Designing a nanobody against a Fusobacterium protein

The target is a carboxymuconolactone decarboxylase family protein from Fusobacterium, or possibly one domain of it: MTDREKSIVIVSVFTAKGDMIELEKSIKLALEKGVTVNEIKESMIQLYAYCGFPRSLNALGILFKIIRNILSEGR

The starting nanobody, numbered sequentially along its chain, is: QVQLVETGGGLVQAGGSLRLSCAASGSDNFFLRMGWFRQAPGKEREFVATIRFIKNKKYYADSVKGRFTISRDNGKNMVYLQMHSLKPEDTAIYYCAASDRSTSRPIYNFDYWGQGTQVTVSS

The two are predicted to dock like this:
Amino acid sequence: MTDREKSIVIVSVFTAKGDMIELEKSIKLALEKGVTVNEIKESMIQLYAYCGFPRSLNALGILFKIIRNILSEGR
Amino acid sequence: QVQLVETGGGLVQAGGSLRLSCAASGSDNFFLRMGWFRQAPGKEREFVATIRFIKNKKYYADSVKGRFTISRDNGKNMVYLQMHSLKPEDTAIYYCAASDRSTSRPIYNFDYWGQGTQVTVSS
């Protein structure tokens, strides 16, 4: 299992558990390991069917917060 | 789908300055690296400068350090190359490149490329 594959599994686990602190850490690490923003987003969308709307929506919120912070650092 | 469009190329005298711009579009793409490469006639494409969006890390070829500055707009898929103290050796087609992956090797593995813009530096 590649580092990218492991990263997606870890993000998926914390999405489903609703652990926002560990989720944020795992998303940042996944991006550094070469997972794309779109791969993380699609994983969270697919998890909606299994972990419900609140868990999926909260995870997407964390993802977009991280992206917004990355983009704002360009100054 | 993803399109990179370079602007700002042209003819300039040695010692002069130019600013290149690259606009990137793609509704589902979140680029994490962008950069500039160049190719002179009869030579292979070479790395000029790249920027990694995570932590805003910038990297330059030795031949351009201190003369060229890469930058990006906050919240936009745009990257710039400010070129100063231009030399005839800087004459080349300059290509914008982008990647949606962050890596430990910031000058490699770009998947999206522009068509290029000509920079000509006369003596």
């Amino acid at each position: 299992m590649t580092d990218r594959e492991k990263s997606i599994v870890i993000v998926s686990v914390f999405t489903a558990k609703g652990d926002m602190i560990e989720l944020e850490k795992s998303i940042k690490l996944a991006l550094e390991k070469g997972v794309t923003v779109n791969e993380i987003k699609e994983s969270m969308i697919q998890l909606y069917a299994y972990c419900g709307f609140p868990r999926s929506l909260n995870a997407l919120g964390i993802l977009f917060k991280i992206i917004r912070n990355i983009l704002s650092e360009g100054r | 789908q993803v399109q990179l469009v370079e602007t700002g190329g042209g003819l300039v005298q040695a010692g002069g300055s130019l600013r290149l711009s690259c606009a990137a579009s793609g509704s589902d793409n979140f680029f994490l690296r962008m950069g500039w490469f160049r190719q002179a006639p009869g030579k292979e494409r070479e790395f000029v400068a790249t920027i990694r969006f995570i932590k805003n890390k910038k990297y330059y070829a030795d031949s351009v350090k201190g003369r060229f500055t890469i930058s990006r707009d906050n919240g936009k898929n745009m990257v710039y190359l400010q070129m100063h103290s231009l030399k005839p050796e800087d004459t080349a087609i300059y290509y914008c490149a982008a990647s949606d992956r962050s890596t430990s090797r910031p000058i490699y593995n770009f998947d999206y490329w522009g068509q290029g813009t000509q920079v000509t530096v006369s003596s």

Every structure and every effect on binding described here comes from computation, not experiment.

The first step mutates the binder's asparagine 29 to histidine, asparagine 56 to tyrosine and arginine 101 to tyrosine. The asparagines only graze the target, while Arg101, in CDR3, makes a salt bridge with target Glu39, hydrogen bonds to the Gly34 backbone and lies against Gly34 and Thr36, near the like-charged Arg4. The predicted verdict on binding is strongly unfavorable, and the starting design stays. No reliable pose emerges. Tyrosine cannot form the salt bridge, a plausible cause.

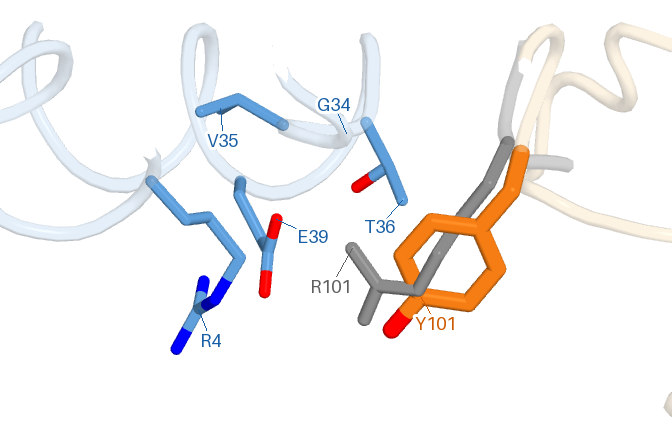
Arginine 101 to tyrosine near target Arg4, Gly34, Thr36 and Glu39, with the old side chain gray, the new one orange and the target blue. Dashes in these pictures mark polar contacts in a single prediction; the discussion ignores those that don't recur across predictions.

Next come phenylalanine 30 to isoleucine, phenylalanine 53 to tyrosine and aspartate 100 to asparagine. Phe30, in CDR1, rests on the target's helical Val37 and Ile67, Phe53 in CDR2 brushes Ile70 and Glu73, and Asp100 lies against Thr36. The model reports a large regression. The binder cannot be placed with confidence, perhaps partly because isoleucine covers less hydrophobic surface than a ring.

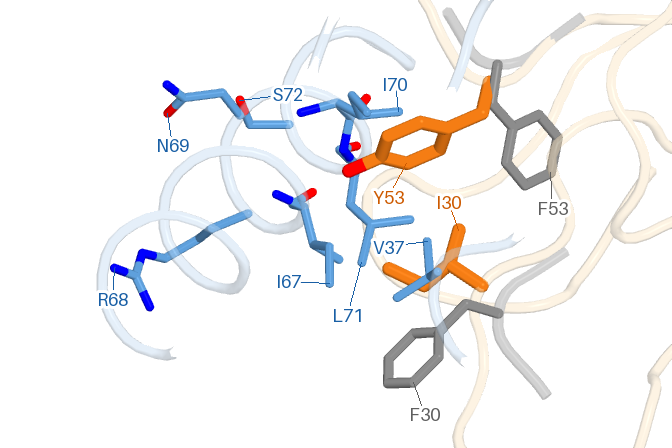
Phenylalanine 30 to isoleucine and phenylalanine 53 to tyrosine, overlaid on the earlier pose near target Val37, Ile67, Ile70 and Leu71.

With asparagine 29 to leucine, at a light contact with target Asn38, and arginine 101 to alanine, at the bridge to Glu39, the binder is predicted to bind far less avidly. Its pose is uncertain. Alanine has neither the charge nor the reach of arginine, which probably matters more than the peripheral mutation.

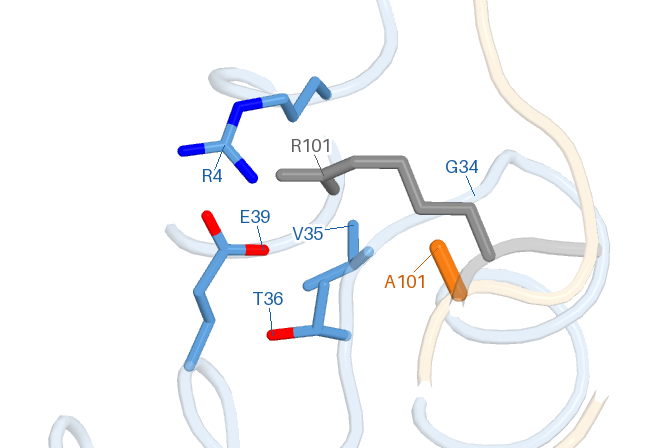
Arginine 101 to alanine beside target Gly34, Thr36 and Glu39.

Phenylalanine 30 to aspartate and arginine 101 to lysine alter the binder's contacts with target Val37 and Ile67 and with the Gly34 loop. Placed in the starting design, they shift modelled binding sharply for the worse, leaving no trustworthy pose. A carboxylate is a poor partner for hydrophobic side chains, so this step cannot tell us whether lysine is tolerated.

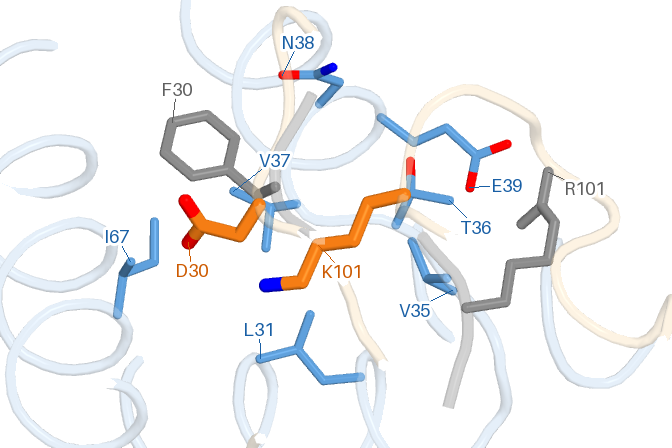
Arginine 101 to lysine and phenylalanine 30 to aspartate, overlaid on the earlier pose near target Thr36, Val37, Glu39 and Ile67.

The following step takes phenylalanine 53 to lysine and serine 102 to isoleucine. Phe53 skims target Ile70 and Glu73, and Ser102 skims Leu31, Glu32 and Gly34. The pair is expected to weaken binding greatly. No dependable complex results, and such faint original contacts do not explain why.

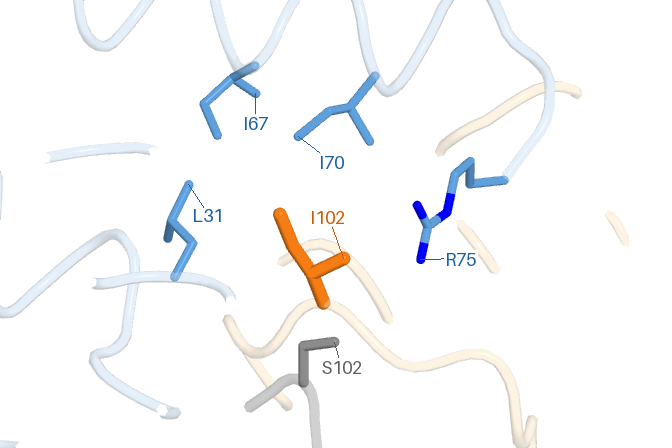
Serine 102 to isoleucine, with target Leu31, Ile67, Ile70 and Arg75.

Phenylalanine 53 to glycine and asparagine 56 to alanine shorten two CDR2 residues that lightly touch the target around Glu73. The computed verdict is very unfavorable, again without a settled pose. Phe53 may help shape its loop, a job that flexible glycine would do poorly.

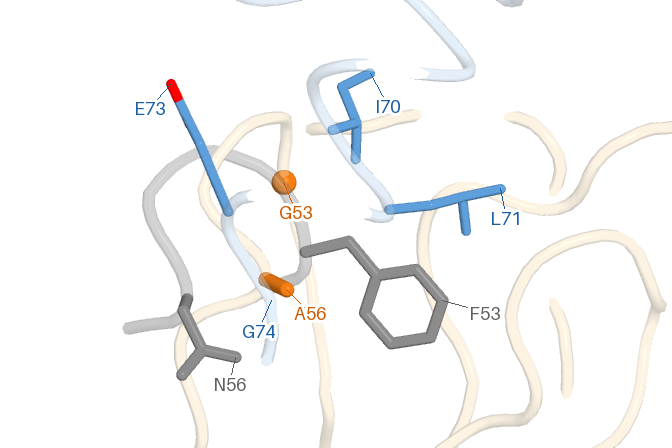
Asparagine 56 to alanine and phenylalanine 53 to glycine near target Ile70, Leu71, Glu73 and Gly74.

Now phenylalanine 30 goes to tyrosine and threonine 103 to serine. Phe30 sits on target Val37 and Ile67, whereas Thr103 has no lasting contact. The prediction is an improvement, and both mutations enter the best design so far. Tyr30 keeps both partners and also reaches target Phe64, while Ser103 stays clear. A slightly longer aromatic side chain seems to suit this patch, though the two mutations are not tested separately.

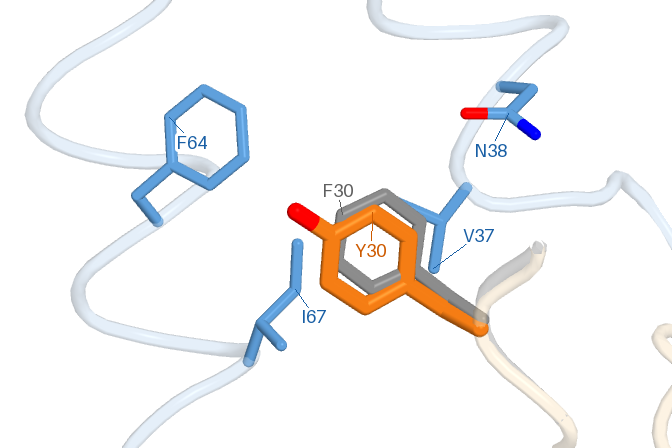
Phenylalanine 30 to tyrosine among target Val37, Asn38, Phe64 and Ile67.

The next mutations are aspartate 28 to glutamate, leucine 32 to valine and isoleucine 54 to threonine. In the current model Asp28 grazes target Asn38, Leu32 grazes target Leu31, and Ile54 nestles against target Leu31, Glu32 and Ile70. With these, the binder is expected to bind much less avidly, and its placement is unresolved. Threonine is smaller and more polar than isoleucine, so it may fit poorly between the hydrophobic residues.

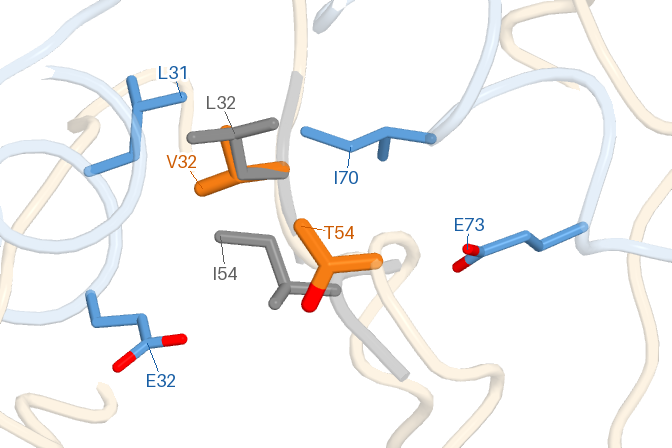
Isoleucine 54 to threonine and leucine 32 to valine, overlaid on the earlier pose near target Leu31, Glu32 and Ile70.

Aspartate 28 to serine and phenylalanine 53 to asparagine replace one residue at the edge of target Asn38 and another that now leans on Leu71. They move predicted binding steeply downward, with no convincing pose. A small polar amide is probably a poor substitute for a ring against leucine.

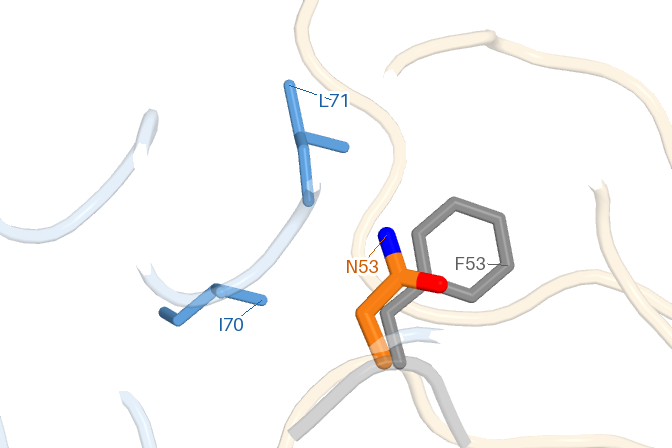
Phenylalanine 53 to asparagine beside target Ile70 and Leu71.

Leucine 32 to methionine, isoleucine 54 to leucine and arginine 101 to aspartate involve the binder's two contacts with target Leu31 and its bridge to Glu39. This combination is expected to weaken binding severely. The model finds no firm arrangement. Aspartate would put a negative charge near Glu39, likely turning attraction into repulsion.

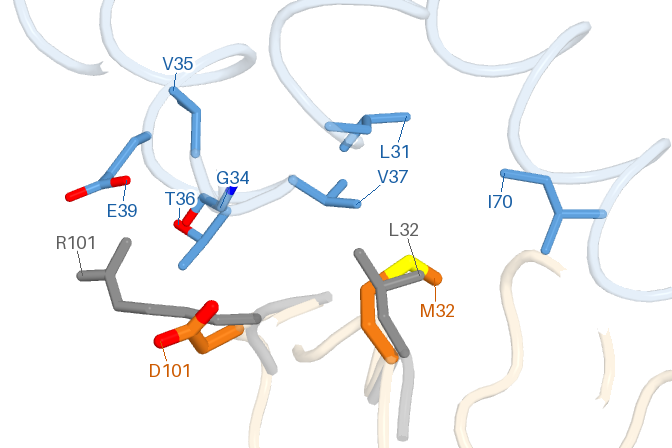
Arginine 101 to aspartate and leucine 32 to methionine, with target Leu31, Gly34, Glu39 and Ile70.

Another step changes asparagine 29 to phenylalanine, phenylalanine 31 to glycine and arginine 52 to asparagine. Of these binder residues only Asn29 reaches the target, faintly, at Asn38. The modelled verdict is heavily unfavorable. None of the new residues holds a contact. Binder Asp28 gains a salt bridge with target Lys41 and binder Lys55 meets Glu32, but Ile54 loses its packing on target Ile70, and Arg101 its packing on Gly34. The mutations may act indirectly by reshaping the loops.

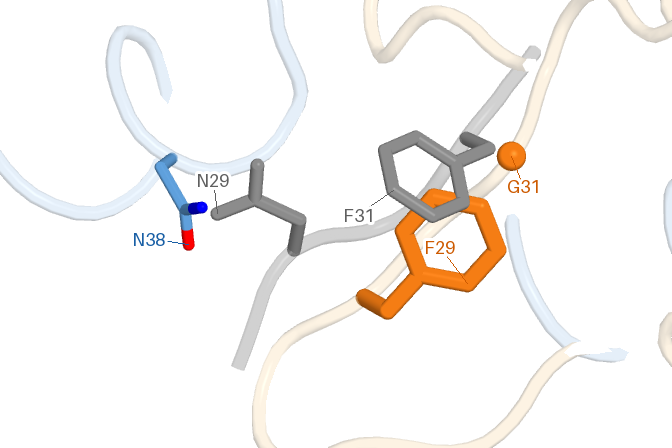
Asparagine 29 to phenylalanine and phenylalanine 31 to glycine, with target Asn38.

Then come lysine 55 to arginine, aspartate 100 to glutamate and isoleucine 107 to leucine. Lys55 in CDR2 just reaches target Glu32 and Glu73, Asp100 rests on Thr36, and Ile107 makes no regular contact. The computed result improves on the best design so far, and all three are carried forward. Arg55 forms a salt bridge with Glu32 and a backbone hydrogen bond to Glu73, while the other two positions behave as before. Arginine's broad guanidinium group pairs well with a carboxylate, making it the likeliest contributor.

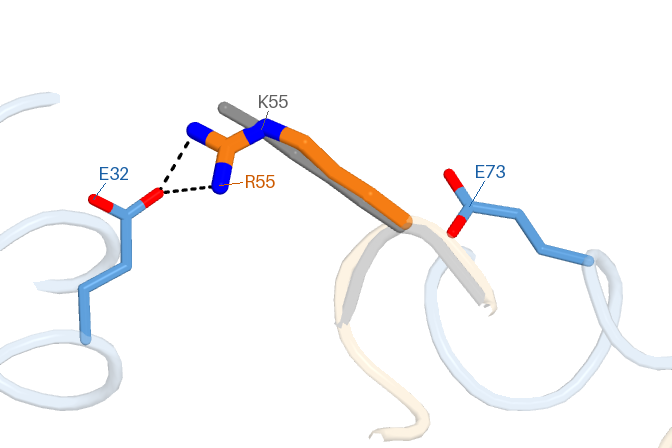
Lysine 55 to arginine beside target Glu32 and Glu73.

With glutamate 100 to aspartate, against target Thr36, and arginine 101 to lysine, at the Gly34 loop and Glu39, predicted binding becomes far less avid. Asp100 still sits on Thr36, but Lys101 only brushes Gly34 and Thr36, without the salt bridge or hydrogen bond. Elsewhere, binder Tyr30 loses target Phe64 and binder Asn74 picks up target Arg75. Since earlier designs accommodate Asp100, lysine is the main suspect: positive charge alone seems insufficient here.

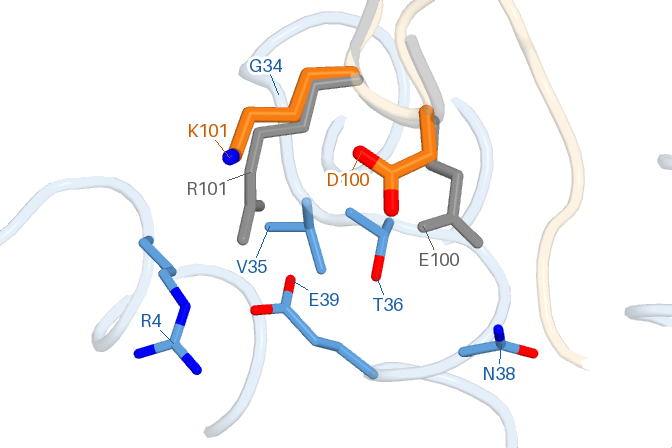
Arginine 101 to lysine and glutamate 100 to aspartate near target Gly34, Thr36 and Glu39.

The next step takes leucine 32 to valine, isoleucine 54 to tryptophan and serine 102 to asparagine. Ile54 lies against target Leu31, Glu32 and Ile70, which the other two only skirt. Modelled binding shifts unfavorably. Val32 loses contact and Asn102 remains marginal. Trp54 gives up target Leu31 for Arg75, hydrogen bonding to its backbone. Binder Arg55 gains a backbone bond with Gly74 but loses its salt bridge, and framework Arg72 loses its bond to Ile70 and its contact with Gly74. The bulky ring may displace its neighbors.

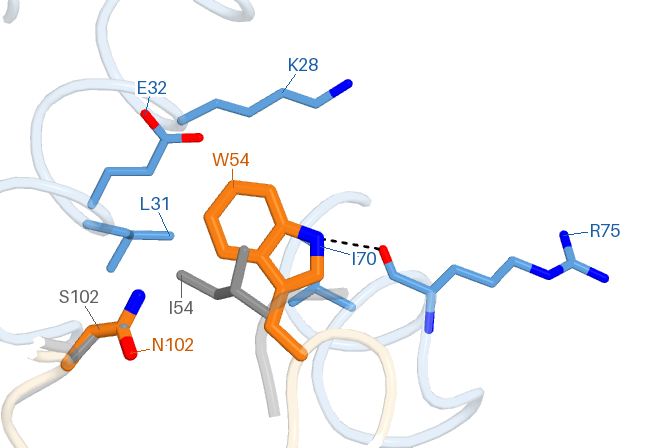
Isoleucine 54 to tryptophan and serine 102 to asparagine near target Leu31, Glu32, Ile70 and Arg75.

Phenylalanine 31 to leucine, lysine 58 to threonine and asparagine 109 to proline alter one residue in each CDR, none in steady touch with the target. They are expected to improve binding, and they join the best design so far. The binder's new Leu31 grazes target Leu71, the other two stay clear, and binder Arg72 comes off Gly74. These contacts do not explain the gain.

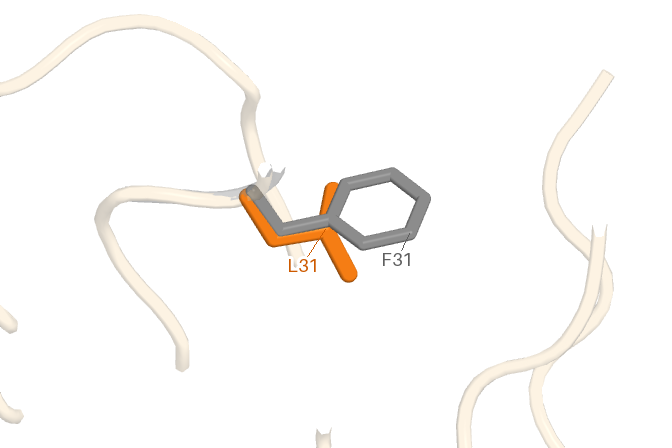
Phenylalanine 31 to leucine, with no target residue near enough to draw.

Isoleucine 54 to leucine and arginine 55 to lysine follow. Ile54 touches target Leu31, Glu32 and Ile70, and Arg55 pairs with Glu32. The predicted verdict is unfavorable. Leu54 keeps the same partners, but Lys55 scarcely reaches Glu32, and binder Phe53 and Arg72 lose their contacts with target Leu71. This supports a preference for arginine at 55, although leucine's different branching may contribute.

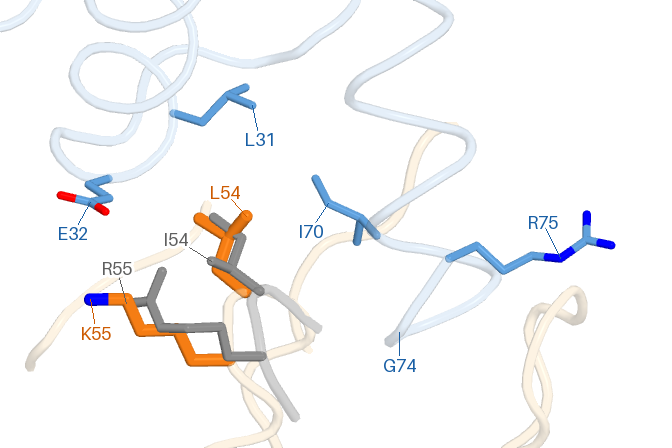
Isoleucine 54 to leucine and arginine 55 to lysine near target Leu31, Glu32 and Ile70.

Now tyrosine 30 goes to arginine, leucine 32 to arginine and arginine 101 to tryptophan. Tyr30 at this point covers target Val37, Asn38, Phe64 and Ile67, Leu32 presses on target Leu31, and Arg101 bridges to Glu39. The computation shows a major regression, with no credible pose. Two charges arrive at largely hydrophobic sites while the bridging charge disappears, and any of these could be responsible.

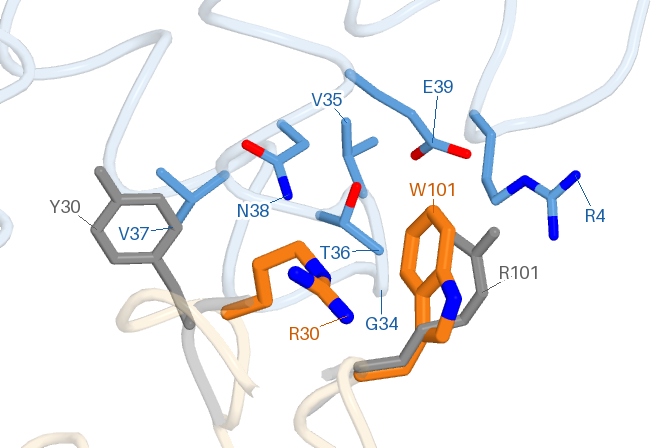
Arginine 101 to tryptophan and tyrosine 30 to arginine, overlaid on the earlier pose near target Gly34, Val37, Asn38 and Glu39.

Tyrosine 30 to phenylalanine, leucine 31 to arginine and leucine 32 to methionine all fall in the binder's CDR1. Tyr30 spans the patch around target Phe64, binder Leu31 grazes Leu71, and Leu32 meets target Leu31. With them, the binder is predicted to bind less avidly. Phe30 retains only Val37 and Ile67, while Arg31 and Met32 make glancing contacts. Binder Asp28 loses its backbone bond to Asn38, though Arg52 and Asn74 gain bonds to the target backbone. The smaller footprint at 30 again suggests that tyrosine fits better.

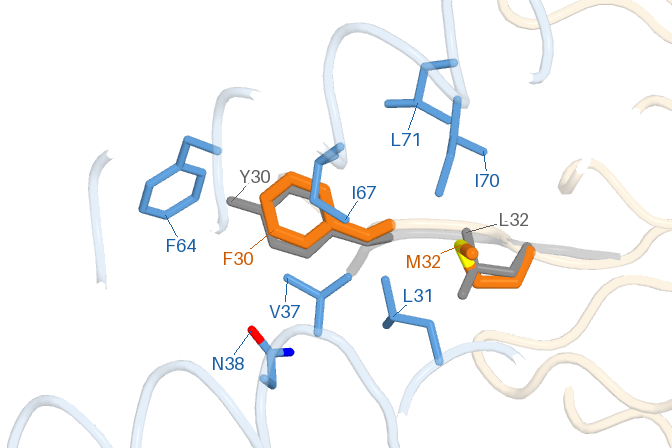
Tyrosine 30 to phenylalanine and leucine 32 to methionine, with target Leu31, Val37, Phe64 and Ile67.

The best design overall carries Tyr30, Leu31, Arg55, Thr58, Glu100, Ser103, Leu107 and Pro109. It has a confidently modelled interface and is predicted to bind far better than the start: QVQLVETGGGLVQAGGSLRLSCAASGSDNYLLRMGWFRQAPGKEREFVATIRFIRNKTYYADSVKGRFTISRDNGKNMVYLQMHSLKPEDTAIYYCAASERSSSRPLYPFDYWGQGTQVTVSS

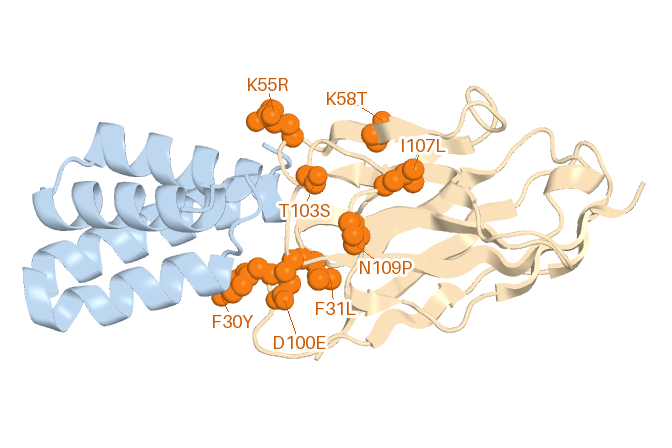
The final complex, with the target pale blue, the binder pale orange and the side chains that differ from the start as orange spheres.

For this target, the predictions favor hydrophobic contacts on the helices, supported by two arginines. Binder position 30 does best as tyrosine, covering target Val37, Asn38, Phe64 and Ile67. Binder Leu32 and Ile54 supply medium-sized aliphatic side chains against target Leu31, with Ile54 also reaching Ile70, and Phe53 lays a ring on Leu71. Arg55 pairs with target Glu32, while Arg101 engages both Glu39 and the Gly34 backbone. Around these, binder Glu100 rests on Thr36, Asp28 makes a backbone bond to Asn38, and framework Arg72 and Gly75 hydrogen bond to the target backbone at Ile70 and Leu71.

The predictions disfavor replacing Arg101 or Phe53, swapping arginine for lysine at 55, putting charge at 30 or 32, and making 54 polar or bulky. Because every step combines mutations, these preferences are inferences, and the firmest is to keep arginine at 101.